# A nanobody against a bacterial ParE-like toxin

The target was the ParE-like toxin of a bacterial type II ParDE toxin-antitoxin system.

Target sequence: MSRRLLFLPDARREFLSAVALYEEARPGLGAEFARAVEQAAGRALAFPRSGEPSVADTRCVGVAGFPFSLSYRSQGDGALLVLAVARPSRWNYWGGVTRRG

Starting nanobody, numbered sequentially rather than by an antibody scheme: QVQLQESGGGLVQAGGSLRLSCAVSGSVSNIIFEDWYRQAPGKQRELVASLYSNGNTDYADSVKGRFTITRDNAKNTVYLQMNSLKPEDTAVYYCHATEVSRSGSGPNIDYWGQGTQVTVSS

Predicted complex (target, then binder):
Amino acid sequence: MSRRLLFLPDARREFLSAVALYEEARPGLGAEFARAVEQAAGRALAFPRSGEPSVADTRCVGVAGFPFSLSYRSQGDGALLVLAVARPSRWNYWGGVTRRG
Amino acid sequence: QVQLQESGGGLVQAGGSLRLSCAVSGSVSNIIFEDWYRQAPGKQRELVASLYSNGNTDYADSVKGRFTITRDNAKNTVYLQMNSLKPEDTAVYYCHATEVSRSGSGPNIDYWGQGTQVTVSS
Repeated sequence: MSRRLLFLPDARREFLSAVALYEEARPGLGAEFARAVEQAAGRALAFPRSGEPSVADTRCVGVAGFPFSLSYRSQGDGALLVLAVARPSRWNYWGGVTRRG
Repeated sequence: QVQLQESGGGLVQAGGSLRLSCAVSGSVSNIIFEDWYRQAPGKQRELVASLYSNGNTDYADSVKGRFTITRDNAKNTVYLQMNSLKPEDTAVYYCHATEVSRSGSGPNIDYWGQGTQVTVSS
């Protein structure tokens, strides 16, 4: 297996924080959010160029049913690096958009 | 059920300060995001500041260090304190809130205020 999904520490923190927010609002909703993120990441991994182009050679894909997007970058070995899990703002998506993993 | 009403906009000179208020009526037990957006003429509406239900905040890079979002639970009001204002901050500012749906489908309900104009003169 050569396909890998990697989260930067900041993206992982954002993801877990959102899971906790949704779970506290309604039991089980955090799990639904996590599944939606996994599905979005899986589609981006399978079709890396399907996401909307953004700054610094990144792309974004929406998390279906939630007001979140994944900001990601393809690695040369078929891996996909998730840079942010955040509510979108086109010009200030996750701060430090020039950072590369 | 949630209604939002902004106030506090106006004309201010560059370098000045304003505080916007957003009065929130209705239940806030299911509100997970409370935000300020802004829209300048001919531009897309953009997220400026966010307050999450756990008390964490987030800001657009262009306003970080100058703007502060806070909440007064007793008054059920969200504030945007805007310091060191620049002409580029001129926009209509909108209060926004996201409520989580009580059902297992459609988890987000969005509420918008009417907007308040902020004009920063040079």

All structures and binding changes here came from computer prediction, with nothing measured in the lab.

## CDR1 and CDR2

Round 1 tried D35E+Y52W, and predicted binding was about as strong as in the template, the best design so far. E35 kept D35's salt bridge to target R87. Y52 had rested against target L21, while the larger W52 also reached target S17, A18 and F68 in a shifted pose. The broader contact brought no net benefit, so the starting design remained the template.

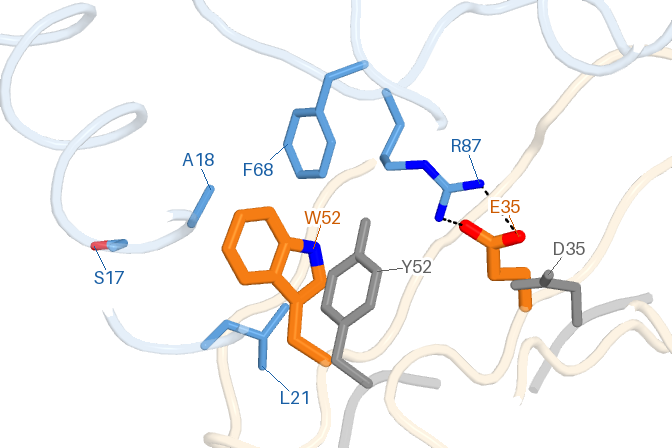
D35E and Y52W with target S17, A18, L21, F68 and R87, showing old side chains in gray, new ones in orange and target residues in blue. In every panel, a dashed line is a polar contact in that particular model; the discussion ignores those that don't recur across predictions.

In round 2, N54F+S103D was a large predicted loss. N54 had leaned on target L21, and S103 had grazed target R26. The variant had no reliable placement on the toxin, leaving no new contacts to explain the result.

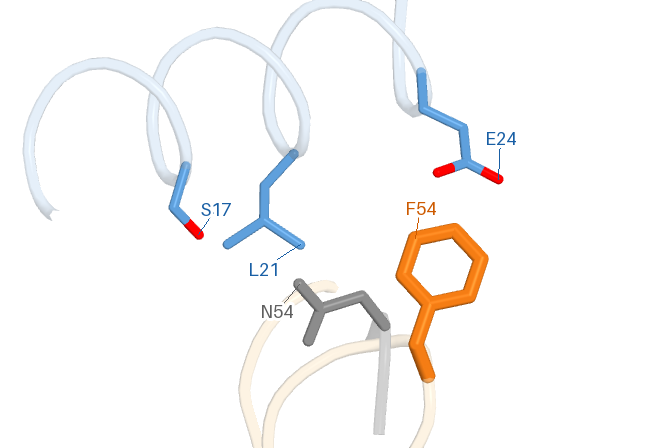
N54F, overlaid on the template's pose, with target S17, L21 and E24.

Round 3's I32F+Y52F presumably made the binder far inferior to the template. I32 had met target Y22, and Y52 target L21, but the variant's position was uncertain. A ring at 32 may have crowded the helix, though the lost hydroxyl at 52 could also have mattered.

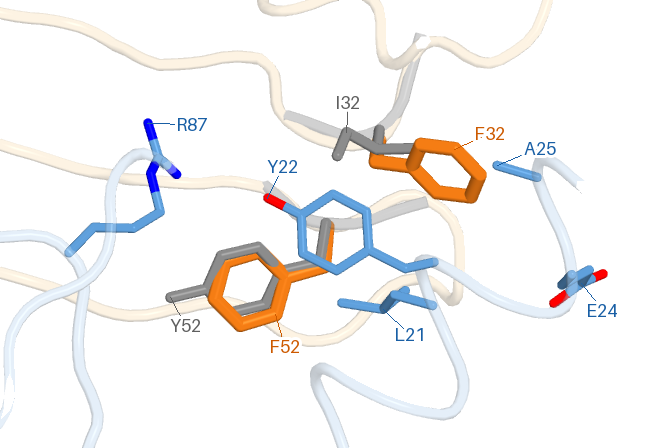
I32F and Y52F, overlaid on the template's pose, with target L21, Y22, E24, A25 and R87.

With D35S+S53A in round 4, modelled binding was far weaker, and no dependable complex emerged. S53 had only brushed target L21, so the likelier cause was at 35, where a short, neutral serine could not replace the salt bridge to target R87.

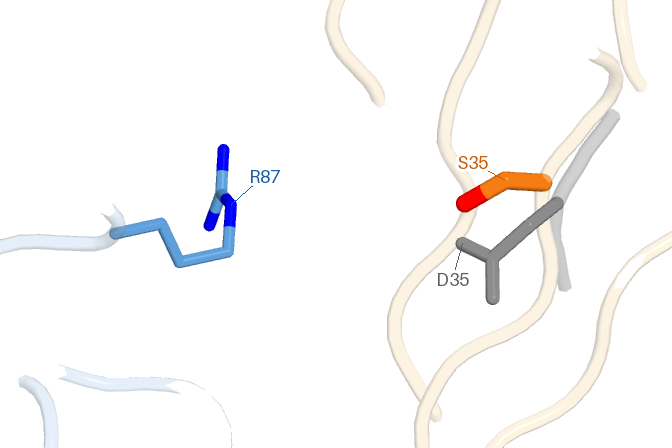
D35S with target R87.

## CDR3 and its neighbors

Round 5's G104S+N108L was a predicted gain. Position 104 stayed at the fringe of target R26. N108 had lain against target P67, whereas L108 nestled against target Y22 and F66, rings that plausibly suited a hydrophobic leucine better than a polar amide.

The pose also shifted. Binder V100 left target Y22, while framework R45 formed a backbone hydrogen bond with target W91 and framework W112 settled against that same residue. Neither swap was tested alone, and both entered the template.

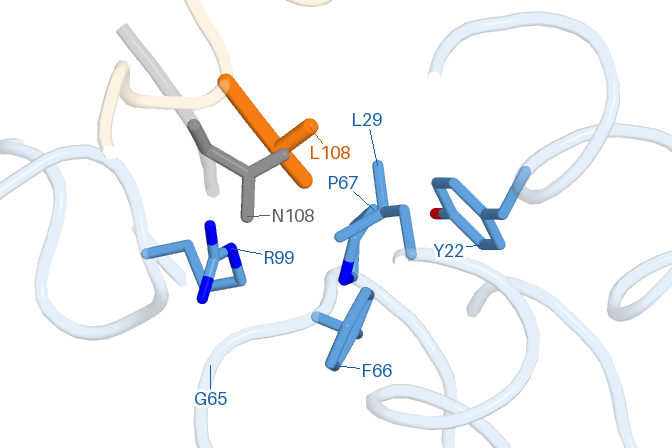
N108L with target Y22, L29, G65, F66, P67 and R99.

In round 6, I32V+G106R presumably left binding on par with the template. Position 32 traded target Y22 for L21, and R106 lost glycine's backbone hydrogen bond to target R26. Binder R45 and W112 let go of target W91, and binder F33 replaced N54 at target L21. The interface apparently tolerated some rearrangement, but the swaps were not kept.

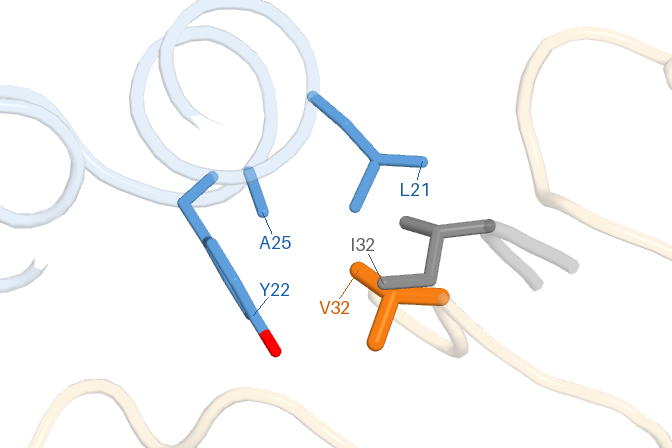
I32V with target L21, Y22 and A25.

For F33Y+H96Y in round 7, computed binding was weaker. Y33 retained F33's contacts with target Y22, F68 and R87, reached target L21 and hydrogen-bonded to Y22. Position 96 went from skimming target W91 to skimming R87.

As the pose moved, binder D61 gained a salt bridge to target R99, but framework Y37 and R45 lost target W91, and L47 lost its backbone bond to target S89. Those losses may have outweighed the new bonds.

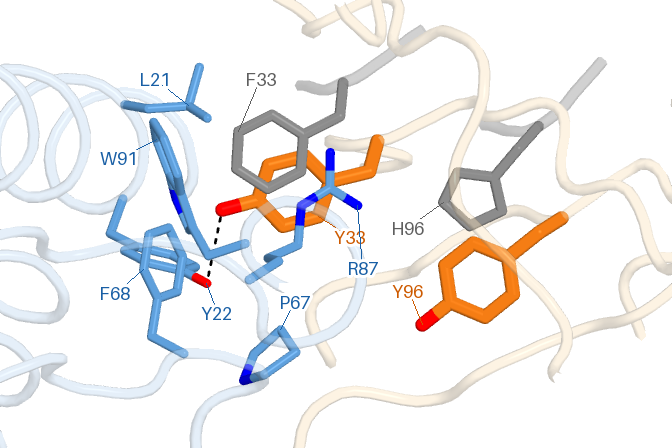
F33Y and H96Y with target L21, Y22, P67, F68, R87 and W91.

Round 8's S104P+G106R was a predicted non-event and was set aside. P104, like serine, hardly met target R26, and R106 again gave up the backbone bond there. The pose shifted, bringing binder I32 to target L21. The framework contacts lost in round 7 vanished here too, so their loss alone could not explain that earlier decline.

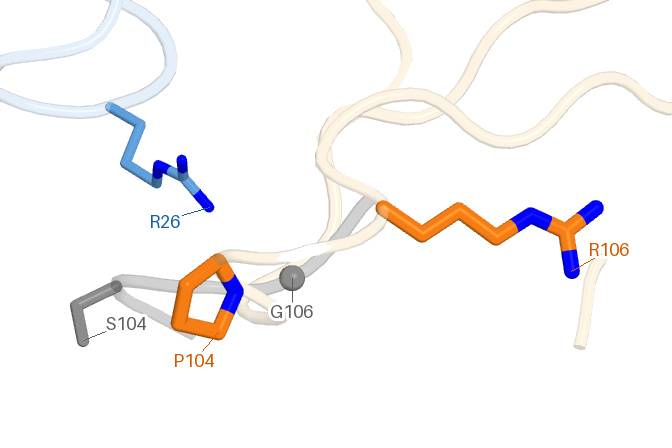
S104P and G106R with target R26, with the old binder overlaid on the new pose.

## Around the target's helix

In round 9, F33D+V100E presumably made a much poorer binder, and the model could not place it with confidence. F33 had sat among target Y22, F68 and R87, and V100 against target A25, R26 and L29. Despite the nearby arginines, burying carboxylates in place of hydrophobic groups probably cost too much, since charges resist giving up their water.

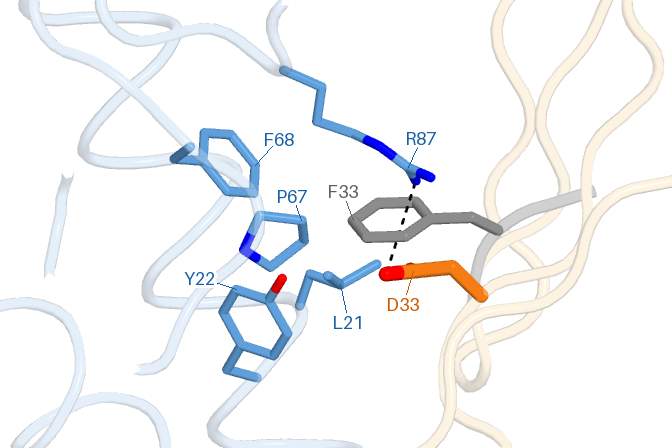
F33D with target L21, Y22, P67, F68 and R87.

With F33D+L108K in round 10, predicted binding again fell far below the template's, with no trustworthy pose. Both swaps put charges beside aromatic rings: target Y22 and F68 for position 33, and target Y22 and F66 for 108. F33D was a shared suspect with round 9, though never isolated.

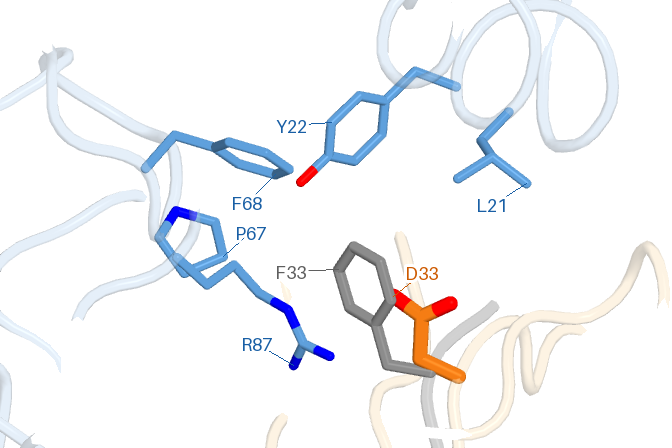
F33D, overlaid on the template's pose, with target L21, Y22, P67, F68 and R87.

Round 11's I32Y+V100Q was a heavy computed loss, with no settled binding position. As in round 3, a ring replaced I32 beside target Y22. As in round 9, a longer, polar residue replaced V100 against target A25, R26 and L29. Either might have spoiled the fit.

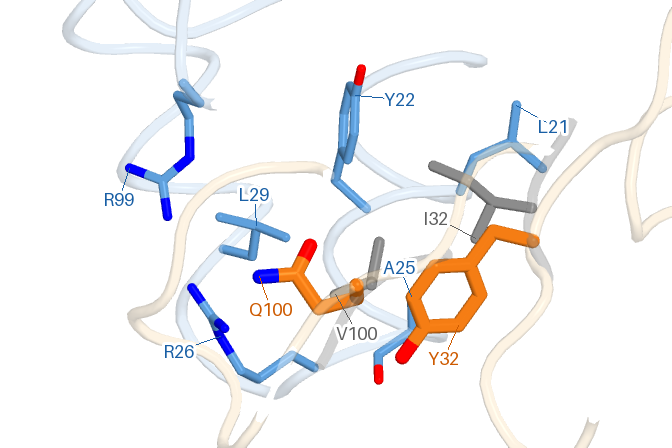
I32Y and V100Q, overlaid on the template's pose, with target L21, Y22, A25, R26, L29 and R99.

In round 12, N54V+S104W presumably left the binder far behind the template. N54 had touched target L21, and S104 had lain at the edge of target R26. Tryptophan may have been too bulky where glycine, serine and proline had fitted, but without a credible pose, valine could not be cleared.

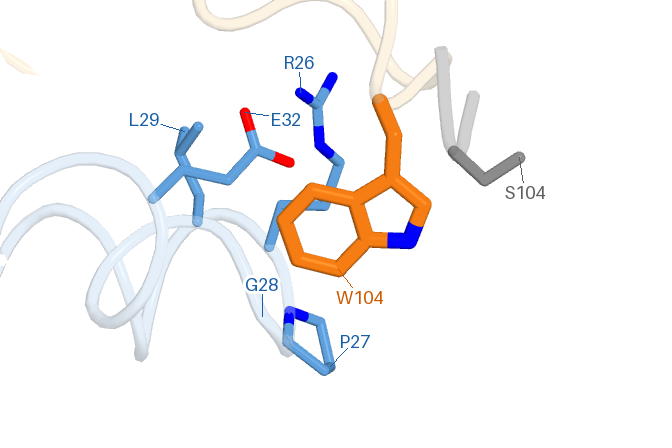
S104W, overlaid on the template's pose, with target R26, P27, G28, L29 and E32.

## Polar contacts and loop positions

For S50Q+P107Q in round 13, modelled binding was much weaker and the placement unreliable. S50 had hydrogen-bonded to target R87, a spacing that the longer glutamine may have overshot. P107 had no consistent target contact in this template, although its rigid ring could have shaped CDR3.

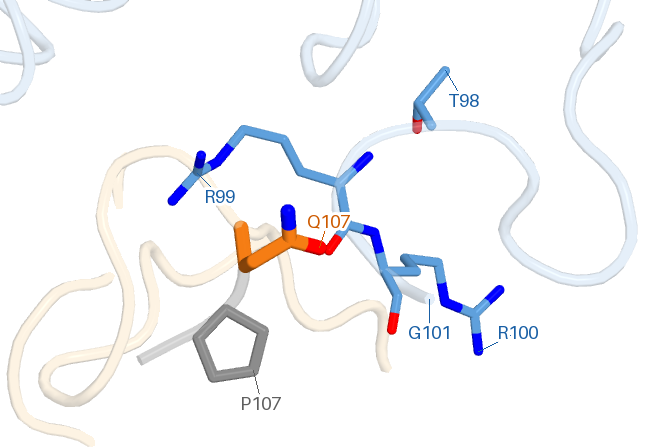
P107Q, overlaid on the template's pose, with target T98, R99, R100 and G101.

Round 14's D35I+S101L was a large predicted loss, without a convincing complex. Isoleucine removed the charge that paired with target R87, echoing round 4. S101 had bonded to target R26 through the backbone, which leucine could in principle also do, so suspicion fell more on position 35.

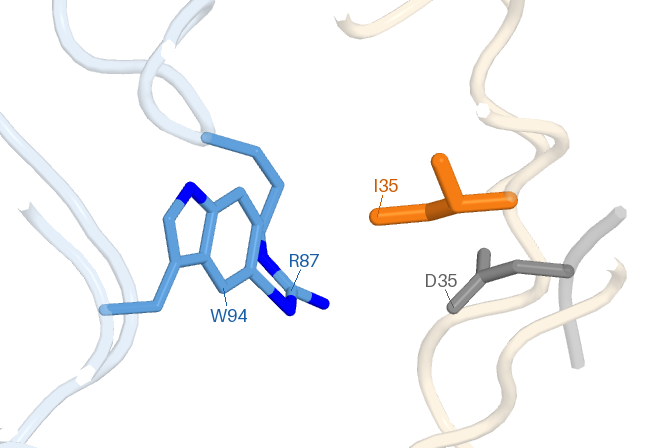
D35I with target R87 and W94.

In round 15, Y52T+D110R presumably made the binder inferior to the template. T52 still met target L21, but R110 lost D110's contact with target W91, perhaps because a positive charge suited this arginine-rich region poorly. Binder R45 and N54 also lost their holds on target W91 and L21, respectively. New contacts from binder F33 to target L21 and P67, and from binder L47 to target R87, apparently did not compensate.

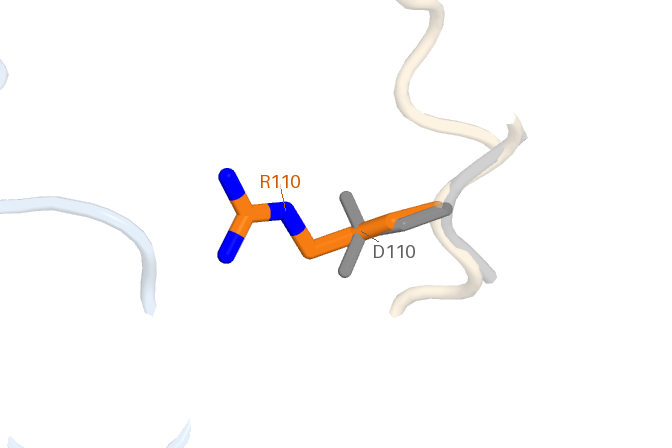
D110R, with the old binder overlaid on the new pose.

With S50T+S101D in round 16, predicted binding was stronger. T50 preserved the hydrogen bond to target R87, and D101 the backbone bond to target R26. The additions lay elsewhere: binder F33 reached target P67, binder L47 met target R87, and binder R102 bonded to the backbone of target E24.

Threonine's extra methyl may have tightened the fit, or aspartate may have suited the positive surroundings, although no salt bridge from D101 appeared. The pair joined the template with the credit undivided.

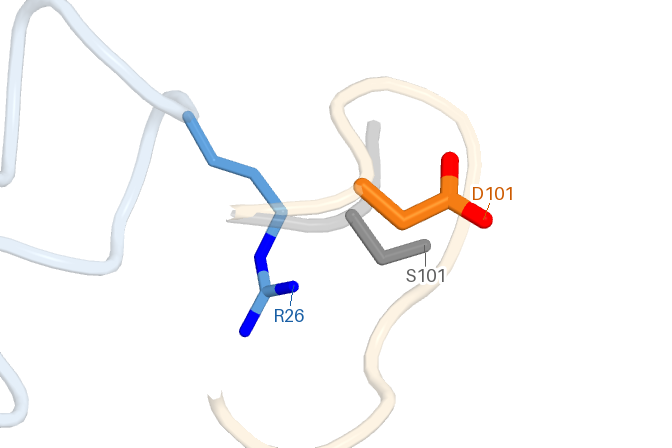
S101D with target R26.

Round 17's D35Y+L108F was a steep computed loss, with no well-defined pose. Tyrosine erased the salt bridge to target R87. L108 had by then been resting against target Y22 and P67 and sharing a backbone bond with target V97, an arrangement that a larger ring might have disturbed.

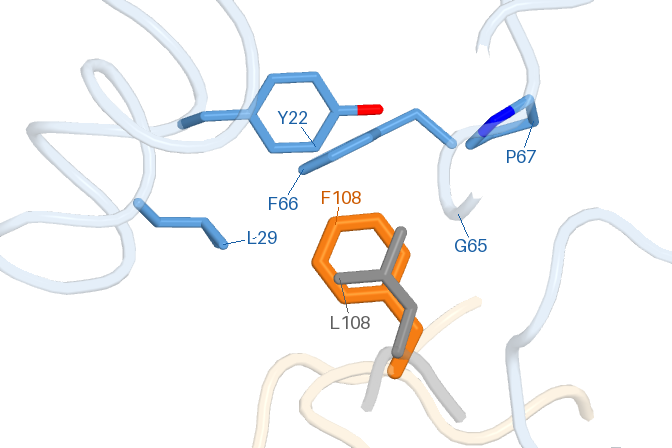
L108F, overlaid on the template's pose, with target Y22, L29, G65, F66 and P67.

## The rim of CDR1

In round 18, I32V+N56L presumably left the binder level with the template, which stayed unchanged. The shorter V32 exchanged firm contact with target Y22 for glancing ones with target L21, Y22 and A25. Neither residue at 56 engaged the toxin consistently. As in round 6, trimming position 32 seemed tolerable.

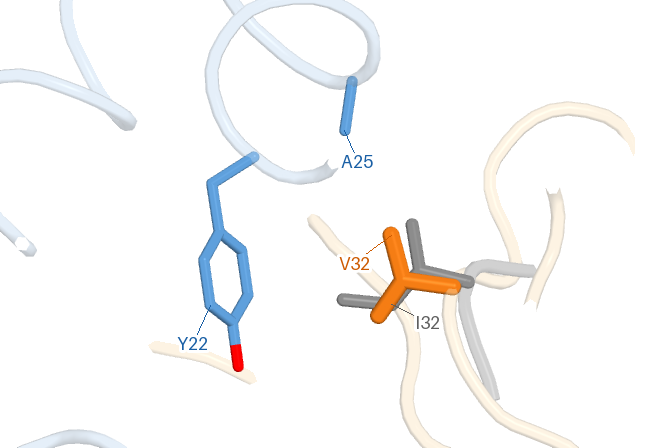
I32V with target Y22 and A25.

For N30S+S105P in round 19, modelled binding was about as strong as before, and the swaps were not adopted. N30 had touched target A25 and bonded to its backbone, whereas S30 only grazed it. P105 stayed peripheral, near target R26 and E32, and binder Y111 picked up target G101. The bond from N30 thus looked dispensable in this combination.

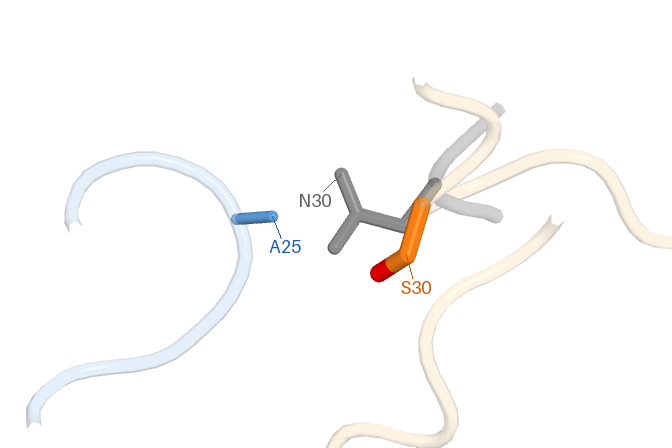
N30S with target A25.

## What the target wants

The best design came from round 16 and carried S50T+S101D+G104S+N108L. Its predicted binding was far better than the starting nanobody's, though confidence in its interface was only moderate.

Final sequence: QVQLQESGGGLVQAGGSLRLSCAVSGSVSNIIFEDWYRQAPGKQRELVATLYSNGNTDYADSVKGRFTITRDNAKNTVYLQMNSLKPEDTAVYYCHATEVDRSSSGPLIDYWGQGTQVTVSS

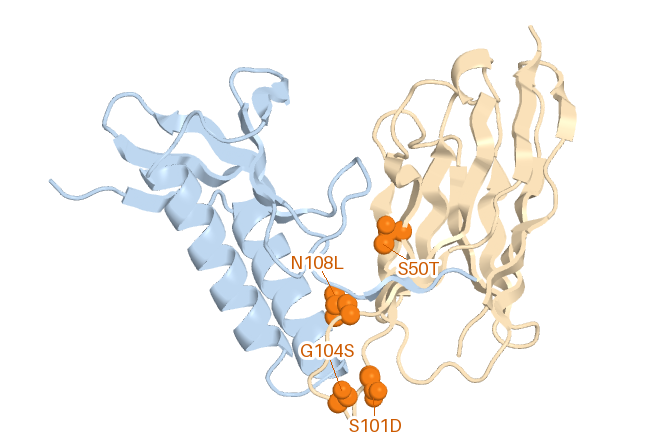
The final complex, with the target in pale blue, the binder in pale orange and side chains that differ from the start as orange spheres.

The predictions favored an acid at binder position 35 and a small hydroxyl-bearing residue at 50, both facing target R87. They also favored hydrophobic cover for the patch around target Y22, L29, P67 and F68: phenylalanine at 33, leucine at 108, and compact branched residues at 32 and 100.

In the best model, binder Y52 and N54 lay against target L21, while D101, S104 and G106 made backbone hydrogen bonds with target R26. Binder L108 and D110 paired with the backbone of the target strand at V97 and R99, and framework Y37, R45 and W112 gathered around target W91.

The predictions argued against removing the charge at 35, putting charged or polar residues at 33, 100 or 108, placing bulky rings at 32, 104 or 108, and reversing the charge at 110. Because swaps always came in pairs, these remained inferences, best supported at position 35, where every neutral replacement accompanied a large predicted loss.